# An antibody Fv against a cupredoxin

Our target was a cupredoxin family copper-binding protein from Rhodobacterales: MTTRRAFLAQSALGAAALAGLPRAAFAAGHQVTIQDFAFSPADLTVAAGDTVTFTNNDGAPHTATADGGAFDSGRMTRGMMSAITFETPGTYPYHCDFHPNMTGTITVT

We started from this antibody Fv: VH: QVQLVQSGAEVKKPGESVKVSCKASGYTSSDYDMHWVRQAPGQGLEWMGWIFVDDLFPQYNEKFKGRVTITADKSTSTAYMELSSLRSEDTAVYYCARGGSHLGYWGQGTTVTVSS VL: DIQMTQSPSSLSASVGDRVTITCKASQNIRYWLAWYQQKPGKAPKLLISSASRLQSGVPSRFSGSGSGTDFTLTISSLQPEDFATYFCQQYFDLSFTFGQGTKVEIK

Modelled complex:
């Protein structure tokens, strides 16, 4: 069964007078396009808290599955999207489970 | 239980075509693909192609360049493999198999004999 | 295409023997390798995926190891029902190439 992750709601950006409160900001939206059996960009650097949206433009189904198990988009058929929010800094190599030679890396700073 | 039941044995002449069917039952339809693999007598296994049944999207082994066609009918849960321009070296048992990238469920096999 | 070369092509063994079959890929396939068992007149049966992941219902005497280009299937103590032909298969790329098989025969 293919699992979809819900897209995180944006937070309002405001000028807060109180130092130390979490600043509500729009998470940066990053796109990884799957086309011609490749992730584009294959190597992507994001900040902790950012969301990456994977979009499948191929007719074949694909996944974005972390090699170490940290995330899995599930099965994405033609035109489907999966949004994944990255909270923990680190390097996350990943692949397509159907086509394991399709690889990419998300680096979270 | 997942079951894959294939059509019966075929005897063909060189130059003809063969179409083998594979009916699937006992599975959830949303998470399957169907592969076709053949095995010549006394030989190893050769992957021919697959189809993602929900998308009706086939992918083929380049070796069969234009001779293989893989299709599916979602309403009958049946996949088909057609091999055209048959040669004697196409004599083999043809299997359908199901799974992601590794093949956990196999049909019983269909023997195709190509003889002059 | 990624070529998969098995060794040996056949072997003779007795019940209780430790059997080792190797599979070599022509390029790095990481761990995207499966092992199958096939008995005469039957479809292949999946034993191991991801180089070392034993499938449900497969006896624990079967094990797989290796990564990159060199892989091994081991049967720790051969049983009468293990006389069969064994195949490796890479599923790293879309060629889905099988090894040519290793026939395990009774000595």

The site was mostly loops. Target F37, G59, A60, P61, F98, H99 and P100 offered rings and small nonpolar surfaces, with polar D67, R75, T77, H95, D97 and N101 around them. Numbering runs sequentially along each chain, without an antibody scheme. Every structure and change in binding here came from computation, with nothing measured at the bench.

## CDR-H2 and the surrounding loops

We began with heavy-chain F57H, in CDR-H2, where the phenyl ring lay against target G59 and A60. Predicted affinity fell sharply. The candidate had no reliable pose, perhaps because a smaller, more polar ring covered that flat patch less well.

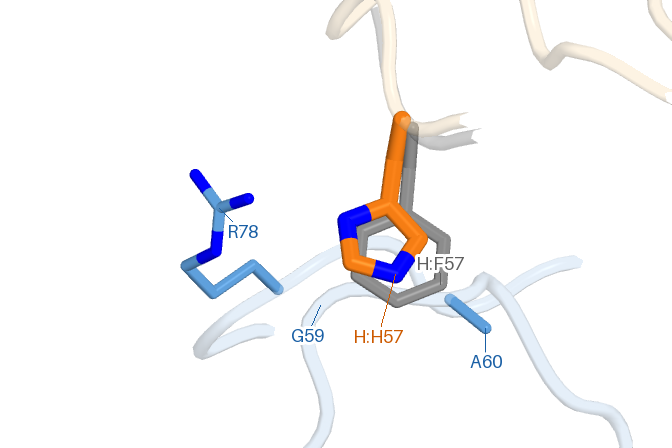
Heavy-chain F57H is overlaid on the parent's pose, with the old side chain gray, the new one orange, and target G59, A60 and R78 blue. Dashes in these pictures mark polar contacts in a single prediction; the text goes by what most predictions agree on, which may be fewer bonds.

Heavy-chain F52S, in the same loop, replaced a ring resting on target P61 and F98. Modelled affinity stood far below the parent's. The docking became uncertain, presumably because serine could not fill the space between those nonpolar residues.

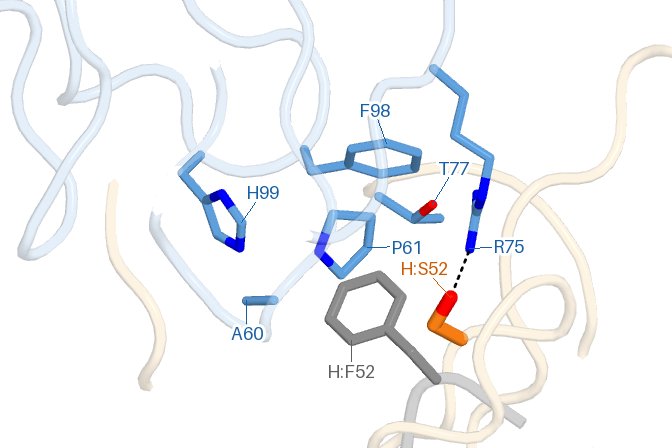
Heavy-chain F52S is shown with target P61, F98 and H99.

Light-chain Y91D changed a CDR-L3 tyrosine that only grazed target P100. Predicted engagement waned dramatically, and no dependable pose emerged. So slight a contact hardly explained this, though the tyrosine may have supported the antibody's own loops.

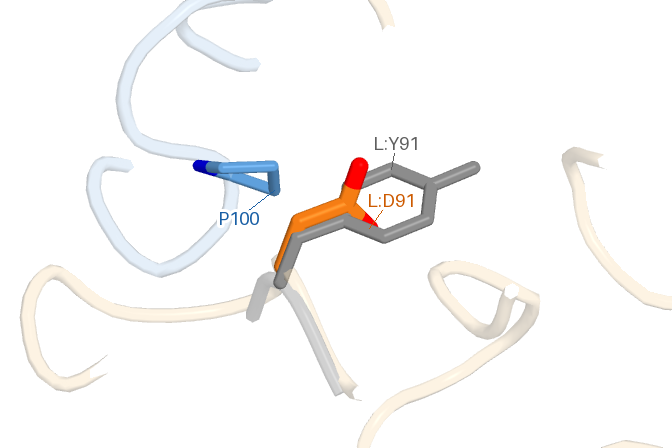
Light-chain Y91D is overlaid on the parent's pose beside target P100.

Next came heavy-chain Q59D + light-chain Y31F. The CDR-H2 glutamine leaned on target F37 and hydrogen-bonded to H99, while the CDR-L1 tyrosine brushed D67. Think of the pair as a predicted downgrade. Neither new residue held a steady contact. Aspartate was plausibly too short to replace glutamine, although the two effects could not be separated.

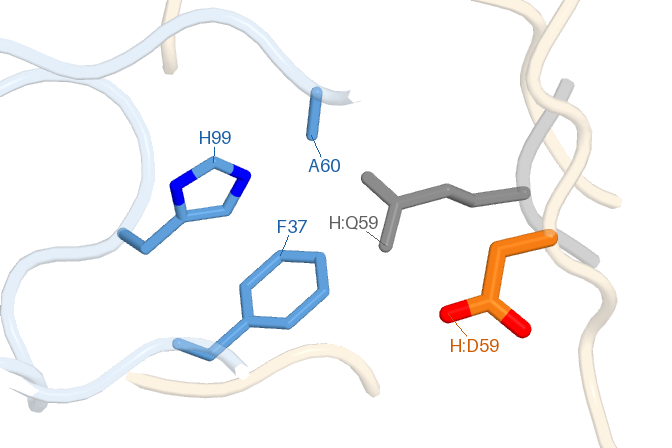
Heavy-chain Q59D is shown with target F37, A60 and H99.

Heavy-chain F52W + Q59T altered both the ring on target P61 and F98 and the glutamine reaching F37 and H99. This candidate was predicted to underperform the parent badly. It had no trustworthy pose, which could have reflected crowding by tryptophan, threonine's short reach, or both.

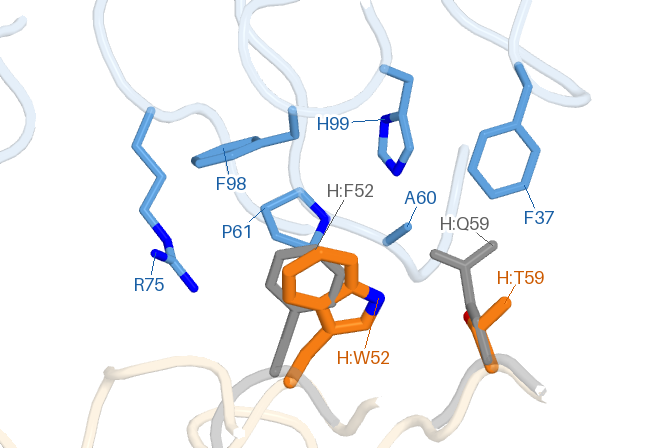
Heavy-chain F52W + Q59T is overlaid on the parent's pose near target F37, P61, F98 and H99.

Heavy-chain F57K returned to the ring over target G59 and A60. Computed affinity dropped steeply, and the placement was unresolved. A flexible, charged side chain probably made a poor cover for that uncharged patch.

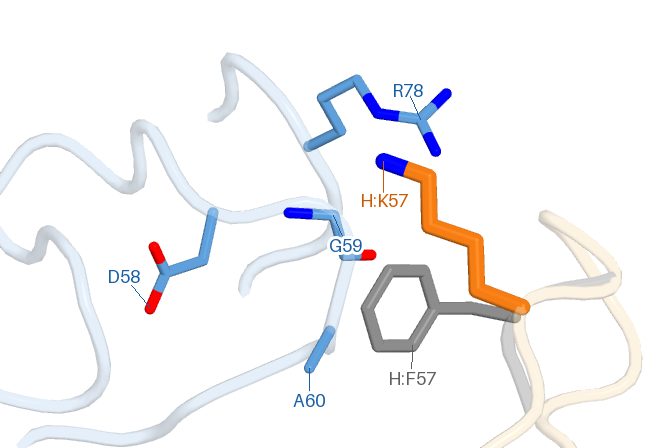
Heavy-chain F57K is overlaid on the parent's pose near target G59 and A60.

Heavy-chain D31V + light-chain W32M exchanged a CDR-H1 aspartate that skimmed target R75 and a CDR-L1 tryptophan lying on H95 and P100. Expected affinity ended well beneath the parent's, with no convincing pose. Losing the broad indole was a plausible cause, but removing a negative charge near R75 could also have mattered.

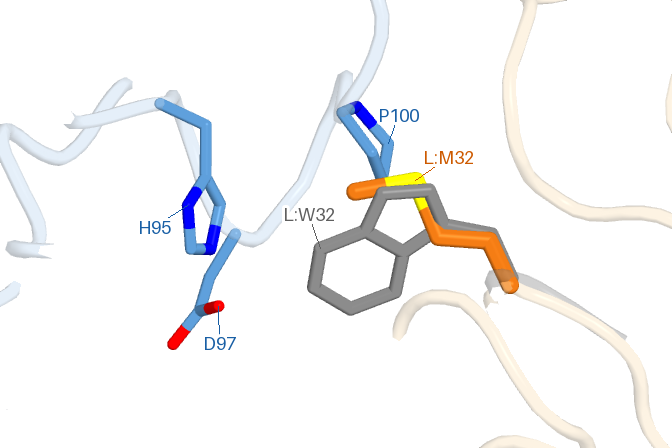
Light-chain W32M is overlaid on the parent's pose near target H95, D97 and P100.

## The acidic pair in CDR-H2

Heavy-chain D54E lengthened an aspartate that had no stable contact with the target. Modelled engagement intensified. The glutamate lay against target R75, suggesting that one extra methylene supplied the missing reach. This candidate became the parent.

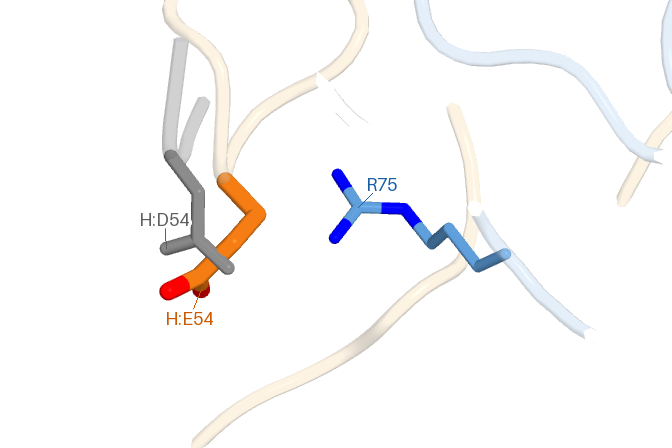
Heavy-chain D54E is shown with target R75.

Heavy-chain D55E did the same next door, where the aspartate in this parent touched target P61 and formed a salt bridge with R75. This was a large predicted upgrade. The glutamate kept both interactions and added T77, although heavy-chain E54 lost its hold on R75 in that model. The longer side chain probably let it pack and pair its charge more comfortably. We carried it forward.

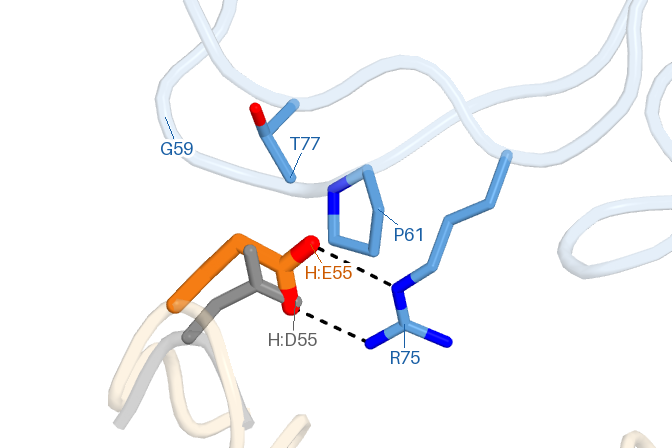
Heavy-chain D55E is shown with target P61, R75 and T77.

## The CDR-H2 rings and their neighbours

Heavy-chain F57Y added a hydroxyl to the ring, which by then touched target F37 as well as G59 and A60. The candidate roughly matched the parent in predicted binding. Tyrosine gave up F37 but still covered G59 and A60, apparently the more important job. We kept phenylalanine.

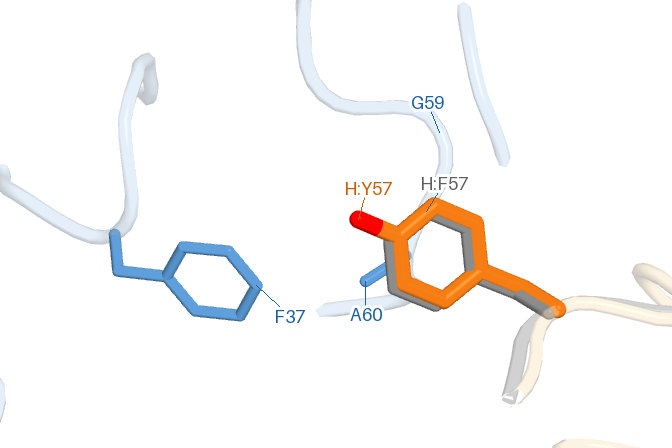
Heavy-chain F57Y is shown with target F37, G59 and A60.

Heavy-chain F57H + S101K changed that same ring and a CDR-H3 serine hydrogen-bonded to the backbone of target D97. Predicted affinity declined. Histidine stayed on G59 and A60 without F37, while lysine packed against D97 and made a salt bridge to it. Histidine's earlier showing made it a suspect, but neither substitution was isolated in this parent. A new salt bridge was evidently no guarantee of a gain.

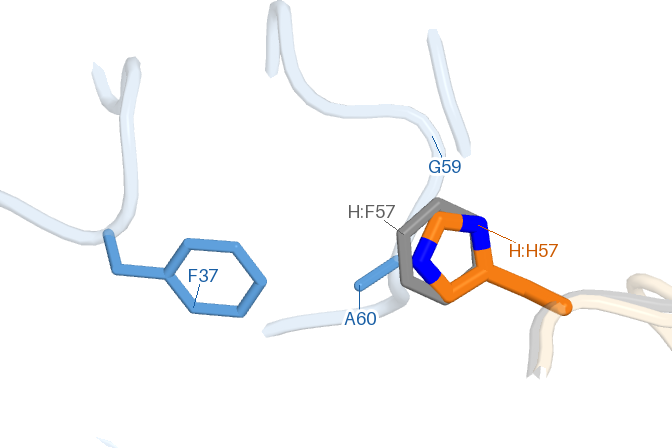
Heavy-chain F57H is shown with target F37, G59 and A60.

Heavy-chain F52R + light-chain R30K replaced the ring on target P61, F98 and H99, and a CDR-L1 arginine salt-bridged to D67. Computed affinity stood far below the parent's, and the pose was unreliable. Lysine at least preserved the charge, so arginine in a largely nonpolar niche seemed the likelier problem, though that remained an inference.

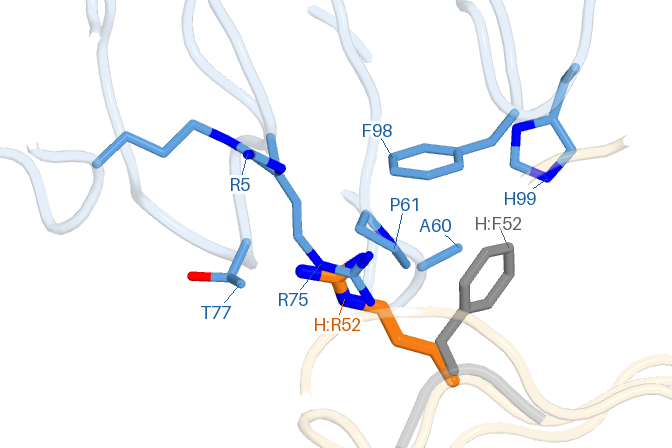
Heavy-chain F52R is overlaid on the parent's pose near target P61, R75, F98 and H99.

## Around target D97 to N101

Heavy-chain G100I + light-chain D93Q changed a CDR-H3 glycine with no lasting target contact and a CDR-L3 aspartate at the fringe of target N101. Predicted engagement strengthened. Isoleucine settled against D97 and F98, and glutamine against N101. Both may have filled unused space, so neither could take sole credit. The pair entered the parent.

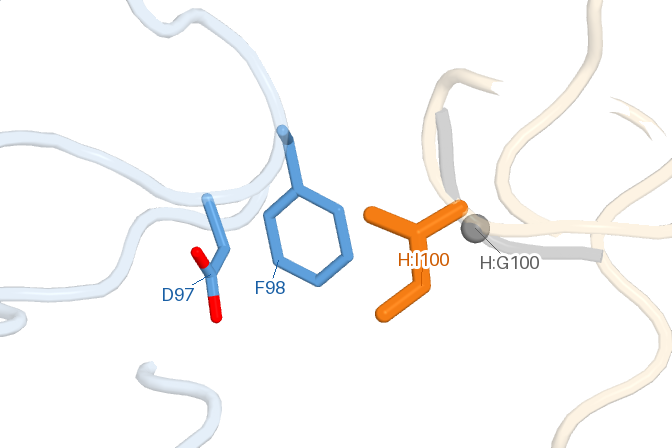
Heavy-chain G100I is shown with target D97 and F98.

Light-chain F92Y modified a CDR-L3 ring that rested on target P100 and N101, with a main-chain hydrogen bond to the N101 backbone. Think of it as neutral for predicted binding. All those contacts survived, and the hydroxyl appeared to add nothing. The parent stayed.

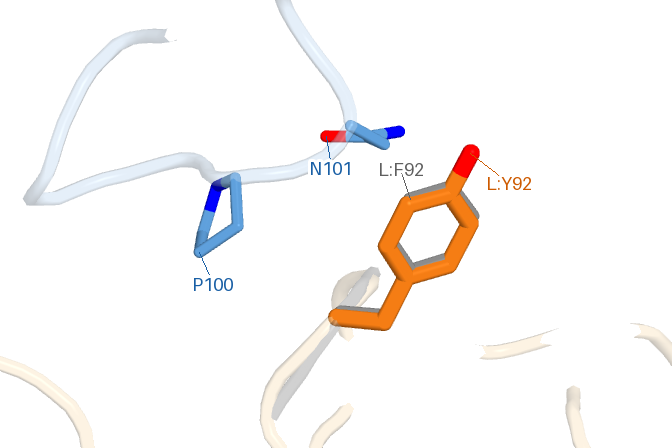
Light-chain F92Y is shown with target P100 and N101.

Heavy-chain F52L + E54D changed the ring on target P61, F98 and H99 and shortened the glutamate, which in this parent again touched R75. The candidate was predicted to underperform the parent by a wide margin. Leucine kept P61 and F98 but missed H99, while aspartate still touched R75. Lost aromatic surface may have contributed, but the pair also undid an earlier favorable substitution.

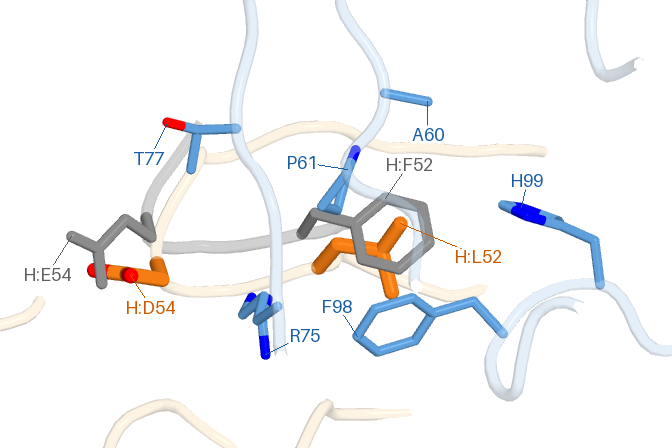
Heavy-chain F52L + E54D is shown with target P61, R75, F98 and H99.

Light-chain Y31R replaced the tyrosine at the edge of target D67. Modelled affinity stayed about where it was. Arginine hydrogen-bonded to the D67 backbone, but such a peripheral bond may have gained little over bonding to water. We retained tyrosine.

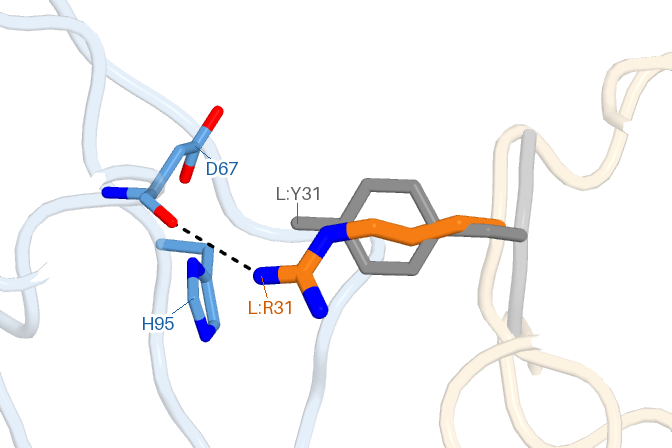
Light-chain Y31R is shown with target D67 and H95.

Heavy-chain S101T added a methyl to the serine, by then hydrogen-bonded to the backbones of target D97 and F98. Expected affinity stood about level with the parent's. Threonine traded those bonds for packing on F98, possibly an even exchange, and was not adopted.

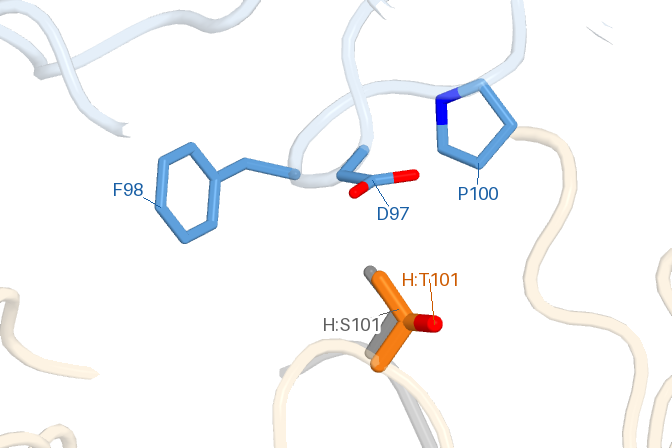
Heavy-chain S101T is shown with target D97, F98 and P100.

Light-chain W32Y put a smaller aromatic in place of the indole on target H95 and P100. Predicted engagement weakened. Tyrosine kept P100 and hydrogen-bonded to H95, but heavy-chain I100 and S101 both lost contact with target D97. The larger ring may have helped seat CDR-H3 too, so tryptophan stayed.

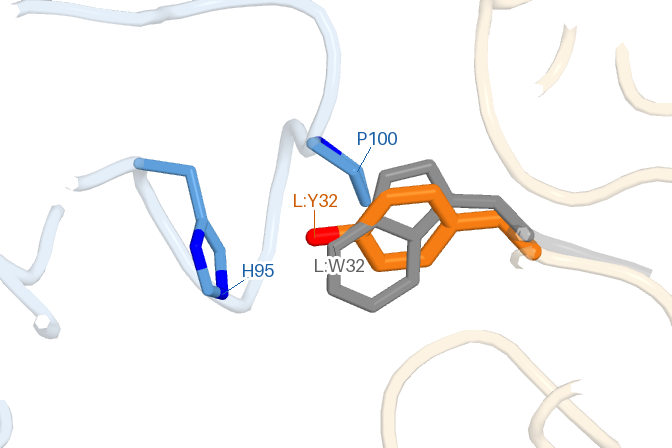
Light-chain W32Y is shown with target H95 and P100.

## The whole interface

The best design carried heavy-chain D54E + D55E + G100I and light-chain D93Q. Its interface was modelled with confidence, and its predicted binding far exceeded that of the start.

Its sequence was: VH: QVQLVQSGAEVKKPGESVKVSCKASGYTSSDYDMHWVRQAPGQGLEWMGWIFVEELFPQYNEKFKGRVTITADKSTSTAYMELSSLRSEDTAVYYCARGISHLGYWGQGTTVTVSS VL: DIQMTQSPSSLSASVGDRVTITCKASQNIRYWLAWYQQKPGKAPKLLISSASRLQSGVPSRFSGSGSGTDFTLTISSLQPEDFATYFCQQYFQLSFTFGQGTKVEIK

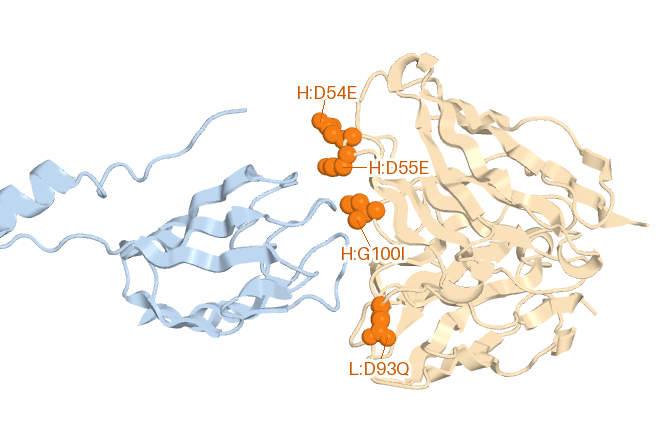
The final complex shows the target in pale blue, the binder in pale orange, and side chains that differ from the start as orange spheres.

What did this target want? The predictions favored aromatic cover for its loops: heavy-chain F52 on P61, F98 and H99, phenylalanine or tyrosine at heavy-chain 57 over G59 and A60, light-chain W32 on H95 and P100, and phenylalanine or tyrosine at light-chain 92. Heavy-chain W50 also lay on target F98, though it was never varied.

Around target R75, they favored acids with reach, namely glutamates at heavy-chain 54 and 55, alongside a salt bridge from heavy-chain D33. Heavy-chain I100 and light-chain Q93 were favored as a pair, and heavy-chain 101 accepted serine or threonine. Heavy-chain Q59 and light-chain R30 supplied polar links to target H99 and D67, although each was only changed in combination.

The predictions argued against histidine or lysine at heavy-chain 57, aspartate at light-chain 91, and smaller side chains at light-chain 32. Every candidate that replaced heavy-chain F52 fared far worse. Overall, they favored keeping those rings and extending nearby side chains toward target surface that was not yet covered.